Side-chain chemistry at the interface between a minibinder and a HicB-like antitoxin

A surface that mixes exposed nonpolar side chains with charged groups and open backbone poses a chemical problem, since covering the first can strip water from the others. The site considered here, on a bacterial HicB-like antitoxin domain-containing protein, is of this kind. It comprises a helix bearing leucine and tryptophan among acidic residues, neighbouring strands, and the loops around them. All structures and binding effects described here are computed, and none is measured.

The target sequence is: MKLRLVVEQHATTGRWASYFPEIPGCASTGDSGVDAIANAREALELWFEPTPLRLPKDARIVEIAVS

The starting design, a helical minibinder of 93 residues, is: SEKERKEKRFIRRLLVRVAREFAEKALRNLFQFESFAKRLFEGLKESEEEAYEAFLELVEEVEDDFPEEEIEELRELYEDLVEEAKEYLEENQ

Modelled complex:
């Protein structure tokens, strides 16, 4: 699967930001465009790390693979 | 160094947690969330009070964009993140 990444430099600060338009909130920063891209890859990995869930007694987790 | 790389990754985990929780506001507050993640982690090395100062600074920076209900959600997230950071620091001394 391929995801699109927007990379932009903020004119006032010179700092870089990058974000995935299809995943609202998944974004990162960098001192350069290259850094912002690399940091976004890491942000994406961290975005999907499992976190503790509070589930009803009769709920279950099913893993779905997407390709 | 390896320690610096691991700490940068952990700080990014904190940033991701805030951004994921407030996804609709994350892009316009990205640098504020980043600063918060860095200040929370580095502050916690000194004391819980310094980590809490990072939270108060974030609140001041985002209060125009966050209704009161979301400030409370941010406080609850902060408490979770402090616990995670304490565990990280304990394991990686």
């Amino acid at each position: 699967m391929k995801l699109r990444l927007v990379v932009e430099q903020h004119a006032t600060t010179g700092r870089w930001a990058s974000y995935f338009p299809e995943i609202p909130g998944c974004a990162s920063t960098g001192d350069s465009g290259v850094d912002a891209i690399a940091n976004a890859r890491e942000a994406l990995e961290l975005w999907f790390e499992p976190t503790p869930l509070r589930l009803p007694k009769d709920a279950r987790i099913v893993e779905i693979a997407v390709s | 160094s390896e320690k610096e790389r691991k700490e940068k990754r952990f700080i990014r985990r904190l940033l991701v947690r805030v951004a994921r929780e407030f996804a609709e506001k994350a892009l316009r507050n990205l640098f504020q969330f980043e600063s918060f993640a860095k200040r929370l982690f580095e502050g916690l090395k000194e004391s819980e009070e310094e980590a809490y100062e990072a939270f108060l600074e974030l609140v001041e920076e985002v209060e125009d964009d966050f209704p009161e209900e979301e400030i409370e959600e941010l406080r609850e997230l902060y408490e979770d993140l402090v616990e995670e950071a304490k565990e990280y620091l304990e394991e990686n001394q």

The binder's first helix lies against the target helix, and its third helix meets the strands. Each mutant is made from, and compared with, the best design so far, called the current lead. Edits always refer to binder residues.

The first mutant is R12L/A23P. In the first helix, R12 forms a salt bridge with target E42, hydrogen bonds to S28 and N39, and rests against N39, E42, A43 and L46; A23, in the second helix, only grazes target P24 and G25. Predicted affinity after R12L/A23P stands above that of the starting design, and the mutant becomes the current lead. L12 gives up the polar bonds but stays against target E42, A43 and L46, while P23 touches as lightly as alanine did. Leucine may suit this partly nonpolar patch, and proline may stiffen the backbone, but their contributions cannot be separated.

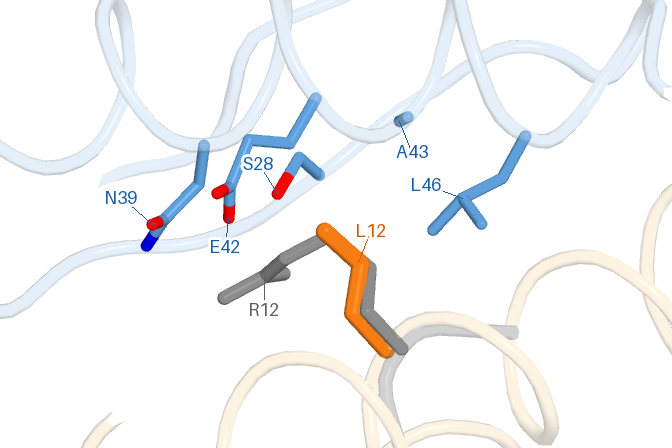
R12L beside target S28, N39, E42, A43 and L46, with the old side chain in gray, the new one in orange and target residues in blue. Throughout, dashed lines are the polar contacts of just the one model drawn; the description keeps to bonds found in a majority of the models.

F31D replaces a third-helix ring that lies against target H10, R15 and T29. Introducing it is predicted to lower binding sharply. The aspartate barely reaches target T29, and a new contact between binder A19 and target W47 does not compensate. Covering this strand surface appears to matter more than placing a negative charge near its arginine.

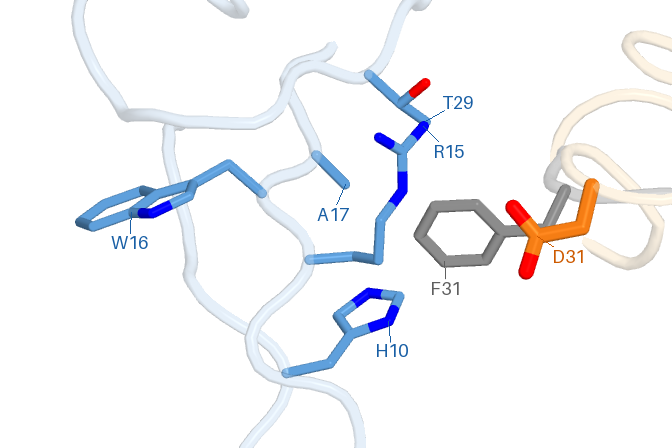
F31D with target H10, R15, W16, A17 and T29.

R13Y alters an arginine that leans on target L46 and pairs with E49. The computed verdict is far worse. The mutant cannot be placed reliably on the target, so the tyrosine's contacts are unknown. Plausibly, a rigid neutral ring cannot replace arginine's combination of flexible stem and charged tip.

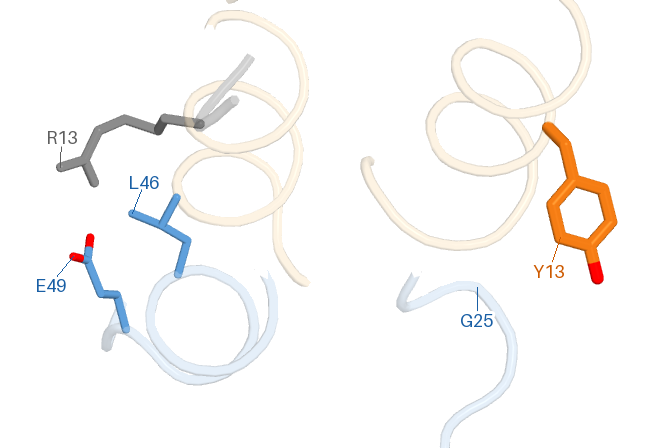
R13Y, laid onto the earlier design's pose, with target G25, L46 and E49.

L15M changes a first-helix residue that just brushes target A27. With this edit, the modelled affinity rises, and M15 is carried forward. Methionine makes no persistent target contact, although binder A19 now meets target W47 and binder L30 meets target A17. The benefit may be indirect, arising from a small adjustment in how the helices sit.

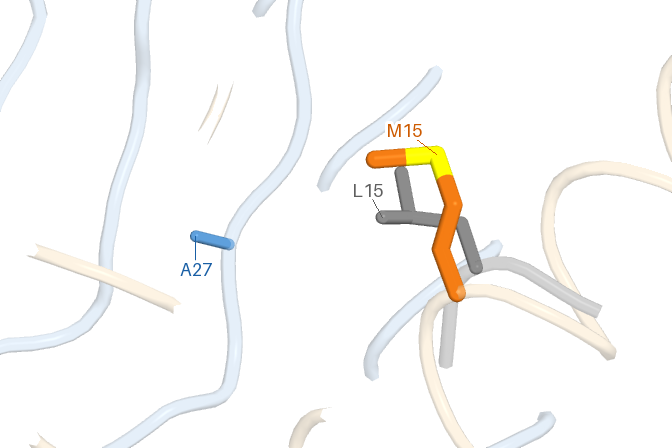
L15M with target A27.

R9H replaces a first-helix arginine that forms salt bridges with target E42 and E45 and lies against E42 and L46. Predicted affinity afterwards stands about level with that of the current lead, which is retained. Histidine keeps the packing and hydrogen bonds to target E42, suggesting that these salt bridges contribute little net binding.

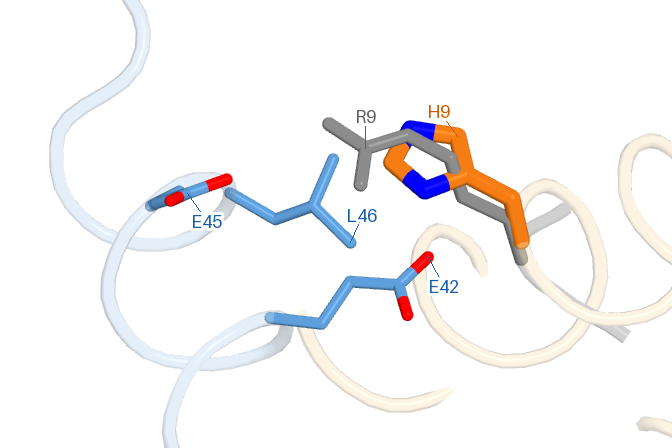
R9H with target E42, E45 and L46.

L12T/V16H changes residues one helical turn apart: L12 contacts target E42, A43 and L46, and V16 contacts target A43, L46 and W47. Introducing the pair is expected to lower binding greatly. T12 retains only target L46, H16 retains target A43 and W47, and binder R9 loses its salt bridge to target E45. Polar groups probably cover this nonpolar patch poorly, though neither edit can be blamed alone.

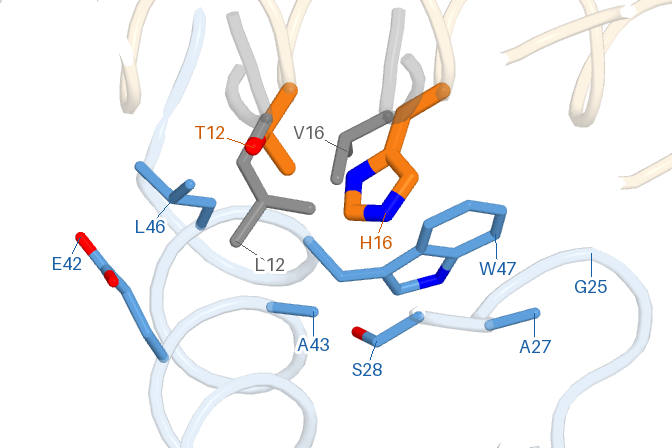
L12T/V16H with target G25, A27, S28, E42, A43, L46 and W47.

V16W alters only the valine that sits on target A43, L46 and W47. The prediction is for weaker binding. Tryptophan leaves target W47, spreads over S28, N39, E42, A43 and L46, and hydrogen bonds to S28. Binder K8 gains salt bridges to target D31 and D35, but binder R9 and L12 both lose contacts. The large ring seems to win its extra surface by disturbing its neighbours.

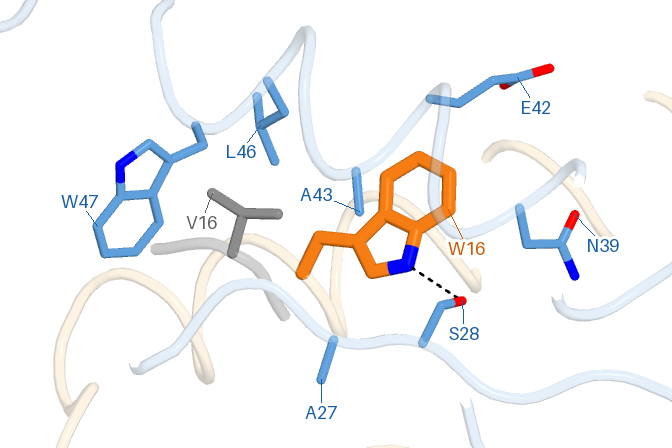
V16W with target A27, S28, N39, E42, A43, L46 and W47.

E34K reverses the charge of a third-helix residue that pairs with target R15 and both touches and hydrogen bonds to T29. With E34K, the computed affinity falls. Lysine preserves the interactions with target T29 but loses the salt bridge. The likely cost is the exchange of an attractive charge for a repulsive one near target R15.

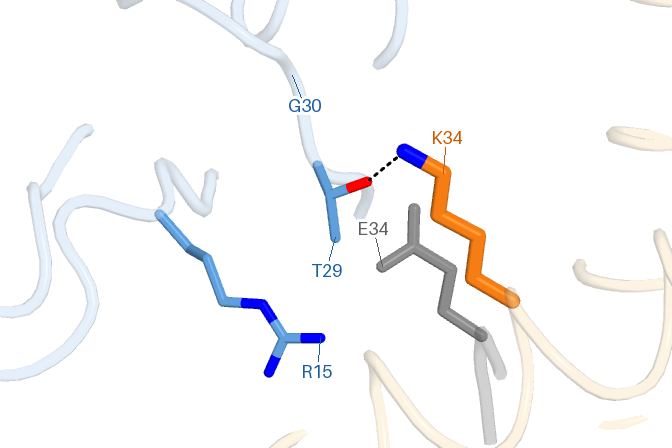
E34K with target R15, T29 and G30.

R9N/L12V replaces the arginine that engages target E42, E45 and L46 and the leucine on target E42, A43 and L46. Predicted affinity after these edits stands far below that of the current lead. Binder N9 touches only target E42, and V12 touches target N39, E42 and A43, so neither reaches L46. Uncovering that leucine may explain the loss, although each edit's share is unresolved.

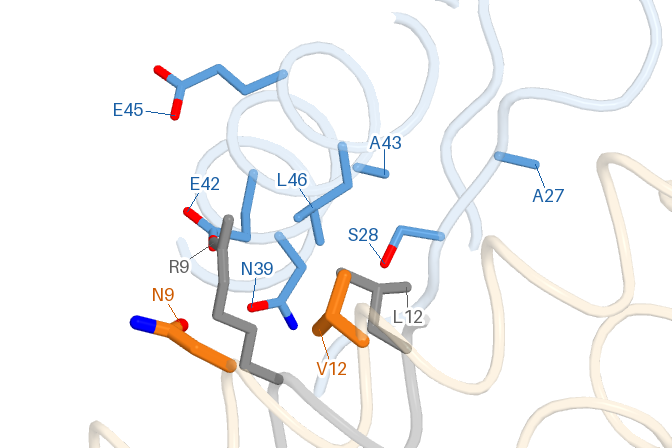
R9N/L12V with target A27, S28, N39, E42, A43, E45 and L46.

R9S shortens the same arginine, with its contacts to target E42, E45 and L46. Introducing it is predicted to leave binding essentially intact, and the current lead is kept. Serine makes only a hydrogen bond to target E42, as histidine also did alongside its packing. This tolerance hints that L12V was costly in the preceding mutant, but asparagine lacked that hydrogen bond and may have contributed too.

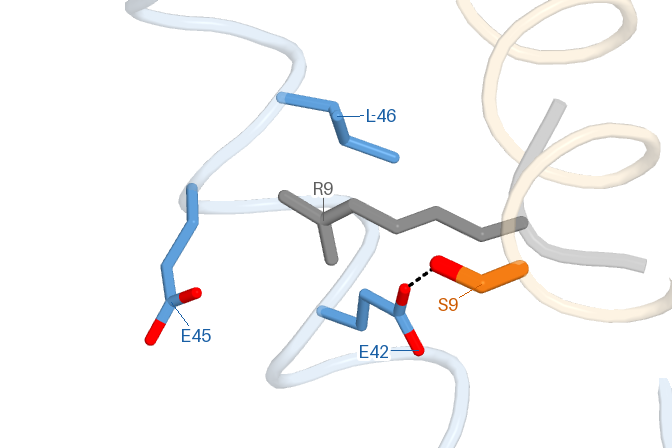
R9S with target E42, E45 and L46.

L30F enlarges a third-helix leucine that rests on target A17, A27 and T29. The modelled result is much worse. Phenylalanine keeps target A27 and T29 but loses A17, and binder A19 comes away from target G25 and W47. Although binder R20 gains hydrogen bonds, the flat ring apparently fits these small strand residues less well than branched leucine.

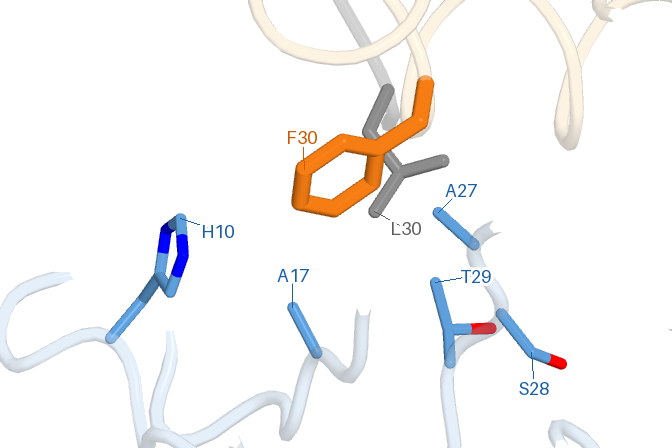
L30F with target H10, A17, A27, S28 and T29.

L12S/F31S edits both regions of the interface, at the leucine on target E42, A43 and L46 and the ring on target H10, R15 and T29. With this pair, predicted affinity falls steeply. S12 only hydrogen bonds to target E42, S31 has no lasting contact, and binder E34 loses its salt bridge to target R15. Lost nonpolar coverage is the probable cause, and given F31D, removing the ring might suffice.

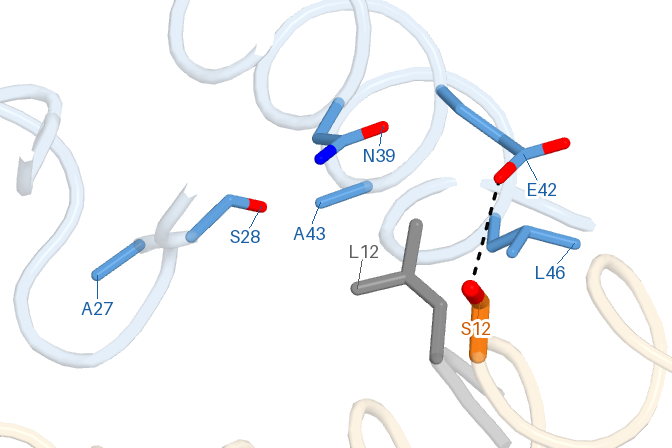
L12S with target A27, S28, N39, E42, A43 and L46.

A19Q lengthens a first-helix alanine that touches target G25 and W47. Computed affinity after A19Q stands above that of the current lead, which this mutant replaces. Glutamine hydrogen bonds to the backbone of target G25 and A27, and its amide probably helps by satisfying polar groups where the loop enters the strand. Elsewhere, binder K8 pairs with target D35, binder R17 meets target T51, and binder R20 bonds to the backbone of target E49.

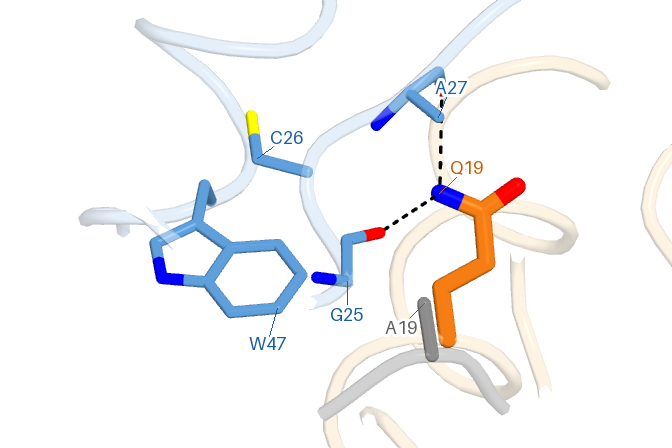
A19Q with target G25, C26, A27 and W47.

E46V changes a third-helix glutamate that has no stable contact with the target. Introducing it is expected to leave binding about as it was, and the edit is not kept. Valine likewise stays clear of the target, and the loss of the contact between binder R17 and target T51 seems to cost little.

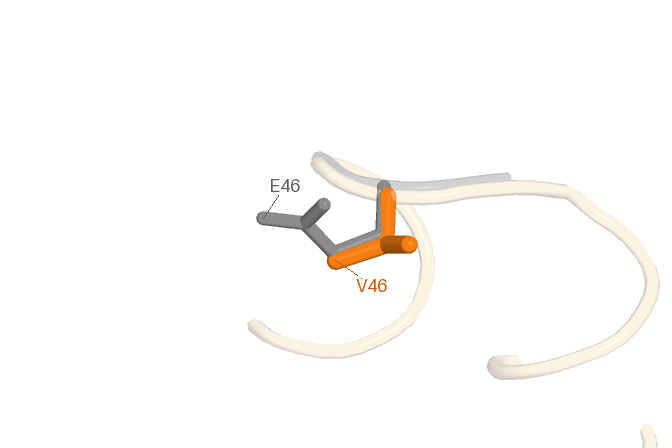
E46V, with no target residue near enough to be drawn.

E70Q neutralizes a fifth-helix residue that also lies off the interface. The prediction shows no appreciable difference, so the current lead remains. Glutamine finds no target partner, and the salt bridge between binder K8 and target D35 disappears, which suggests that it is dispensable.

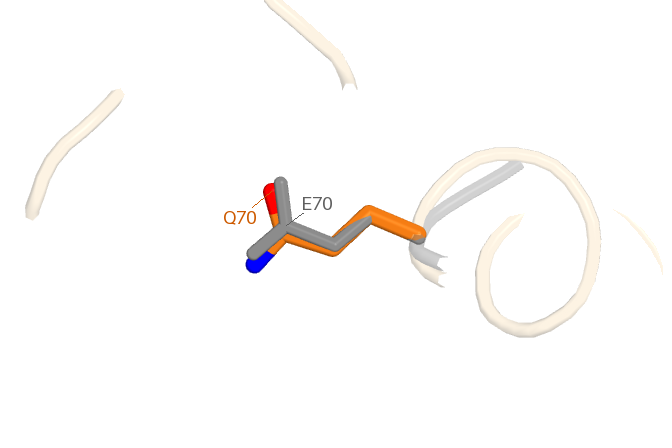
E70Q, with no target residue near enough to be drawn.

E34V replaces the glutamate that pairs with target R15 and hydrogen bonds to T29. With E34V, the modelled affinity falls a long way. Valine loses both polar interactions and scarcely touches target T29. Because lysine kept its hold on that threonine and suffered less, the charge pair and the threonine contact both appear to matter.

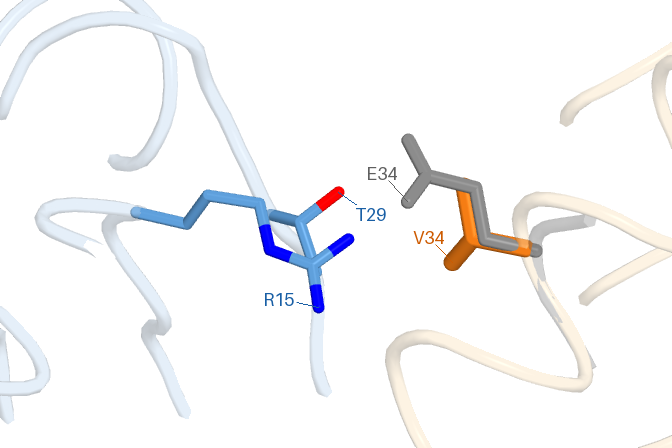
E34V with target R15 and T29.

F55Y/E63K alters two fourth-helix residues, neither in regular contact with the target. Predicted affinity after the pair stands roughly level with that of the current lead, and neither edit is adopted. The new side chains also remain off the interface, which presumably accounts for the lack of effect.

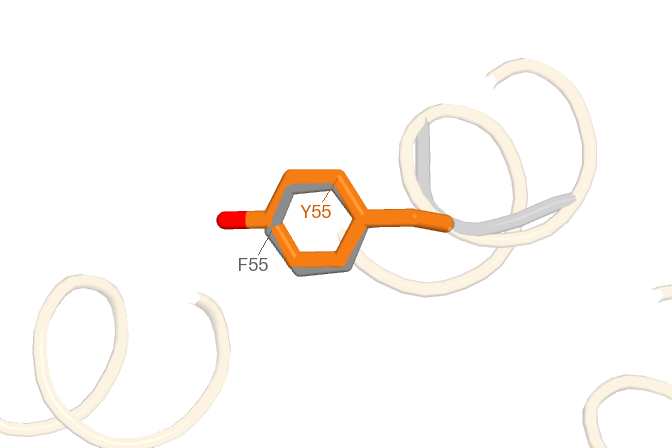
F55Y, with no target residue near enough to be drawn.

P23N replaces the proline that lightly brushes target P24, G25 and W47. Introducing it is predicted to lower binding substantially. Asparagine rests against target P24, and binder K8 loses its seemingly dispensable bridge to target D35. These contacts do not explain so large an effect; proline may instead act by restricting the backbone between the two main binding helices.

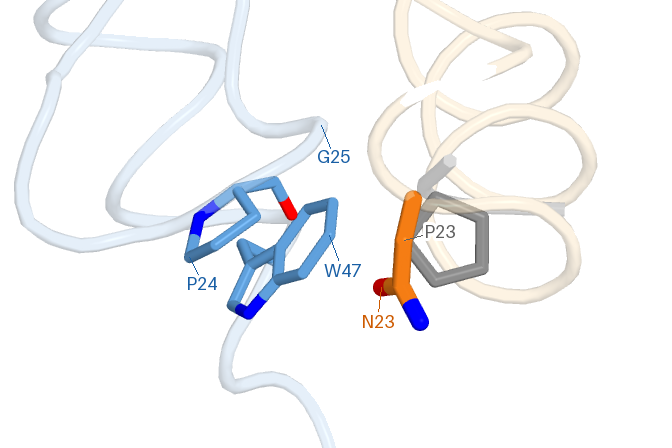
P23N with target P24, G25 and W47.

The best design overall carries R12L/L15M/A19Q/A23P. It is predicted to bind far better than the starting design, and its interface is modelled with confidence.

Its sequence is: SEKERKEKRFILRLMVRVQREFPEKALRNLFQFESFAKRLFEGLKESEEEAYEAFLELVEEVEDDFPEEEIEELRELYEDLVEEAKEYLEENQ

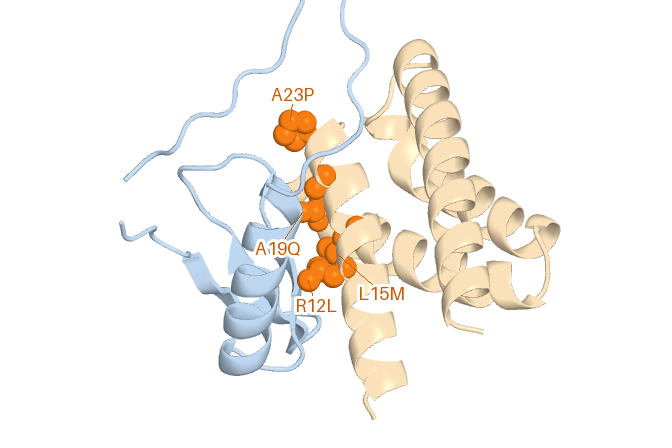
The final complex, with the target in pale blue, the binder in pale orange and the side chains that differ from the start as orange spheres.

Against this target, the predictions favor well-fitted nonpolar side chains on two patches. On the target helix, A43, L46 and W47 are best covered by binder leucine at position 12 and valine at 16, although the evidence for position 12 comes entirely from paired edits. On the strands, the preference is for binder leucine at 30 and phenylalanine at 31. Around these patches, the favored polar residues have specific partners: arginine at 13 for target E49, glutamate at 34 for target R15 and T29, and glutamine at 19 for the backbone of target G25 and A27. Methionine at 15 and proline at 23 are also favored, probably for their influence on the binder's shape.

The predictions disfavor larger aromatic rings at binder positions 16 and 30, tyrosine at 13, asparagine at 23, lysine or valine at 34, and small or polar replacements over the nonpolar patches. Position 9 accepts histidine or serine, each hydrogen bonded to target E42, and the edits tried away from the interface, at 46, 55, 63 and 70, leave predicted binding about the same.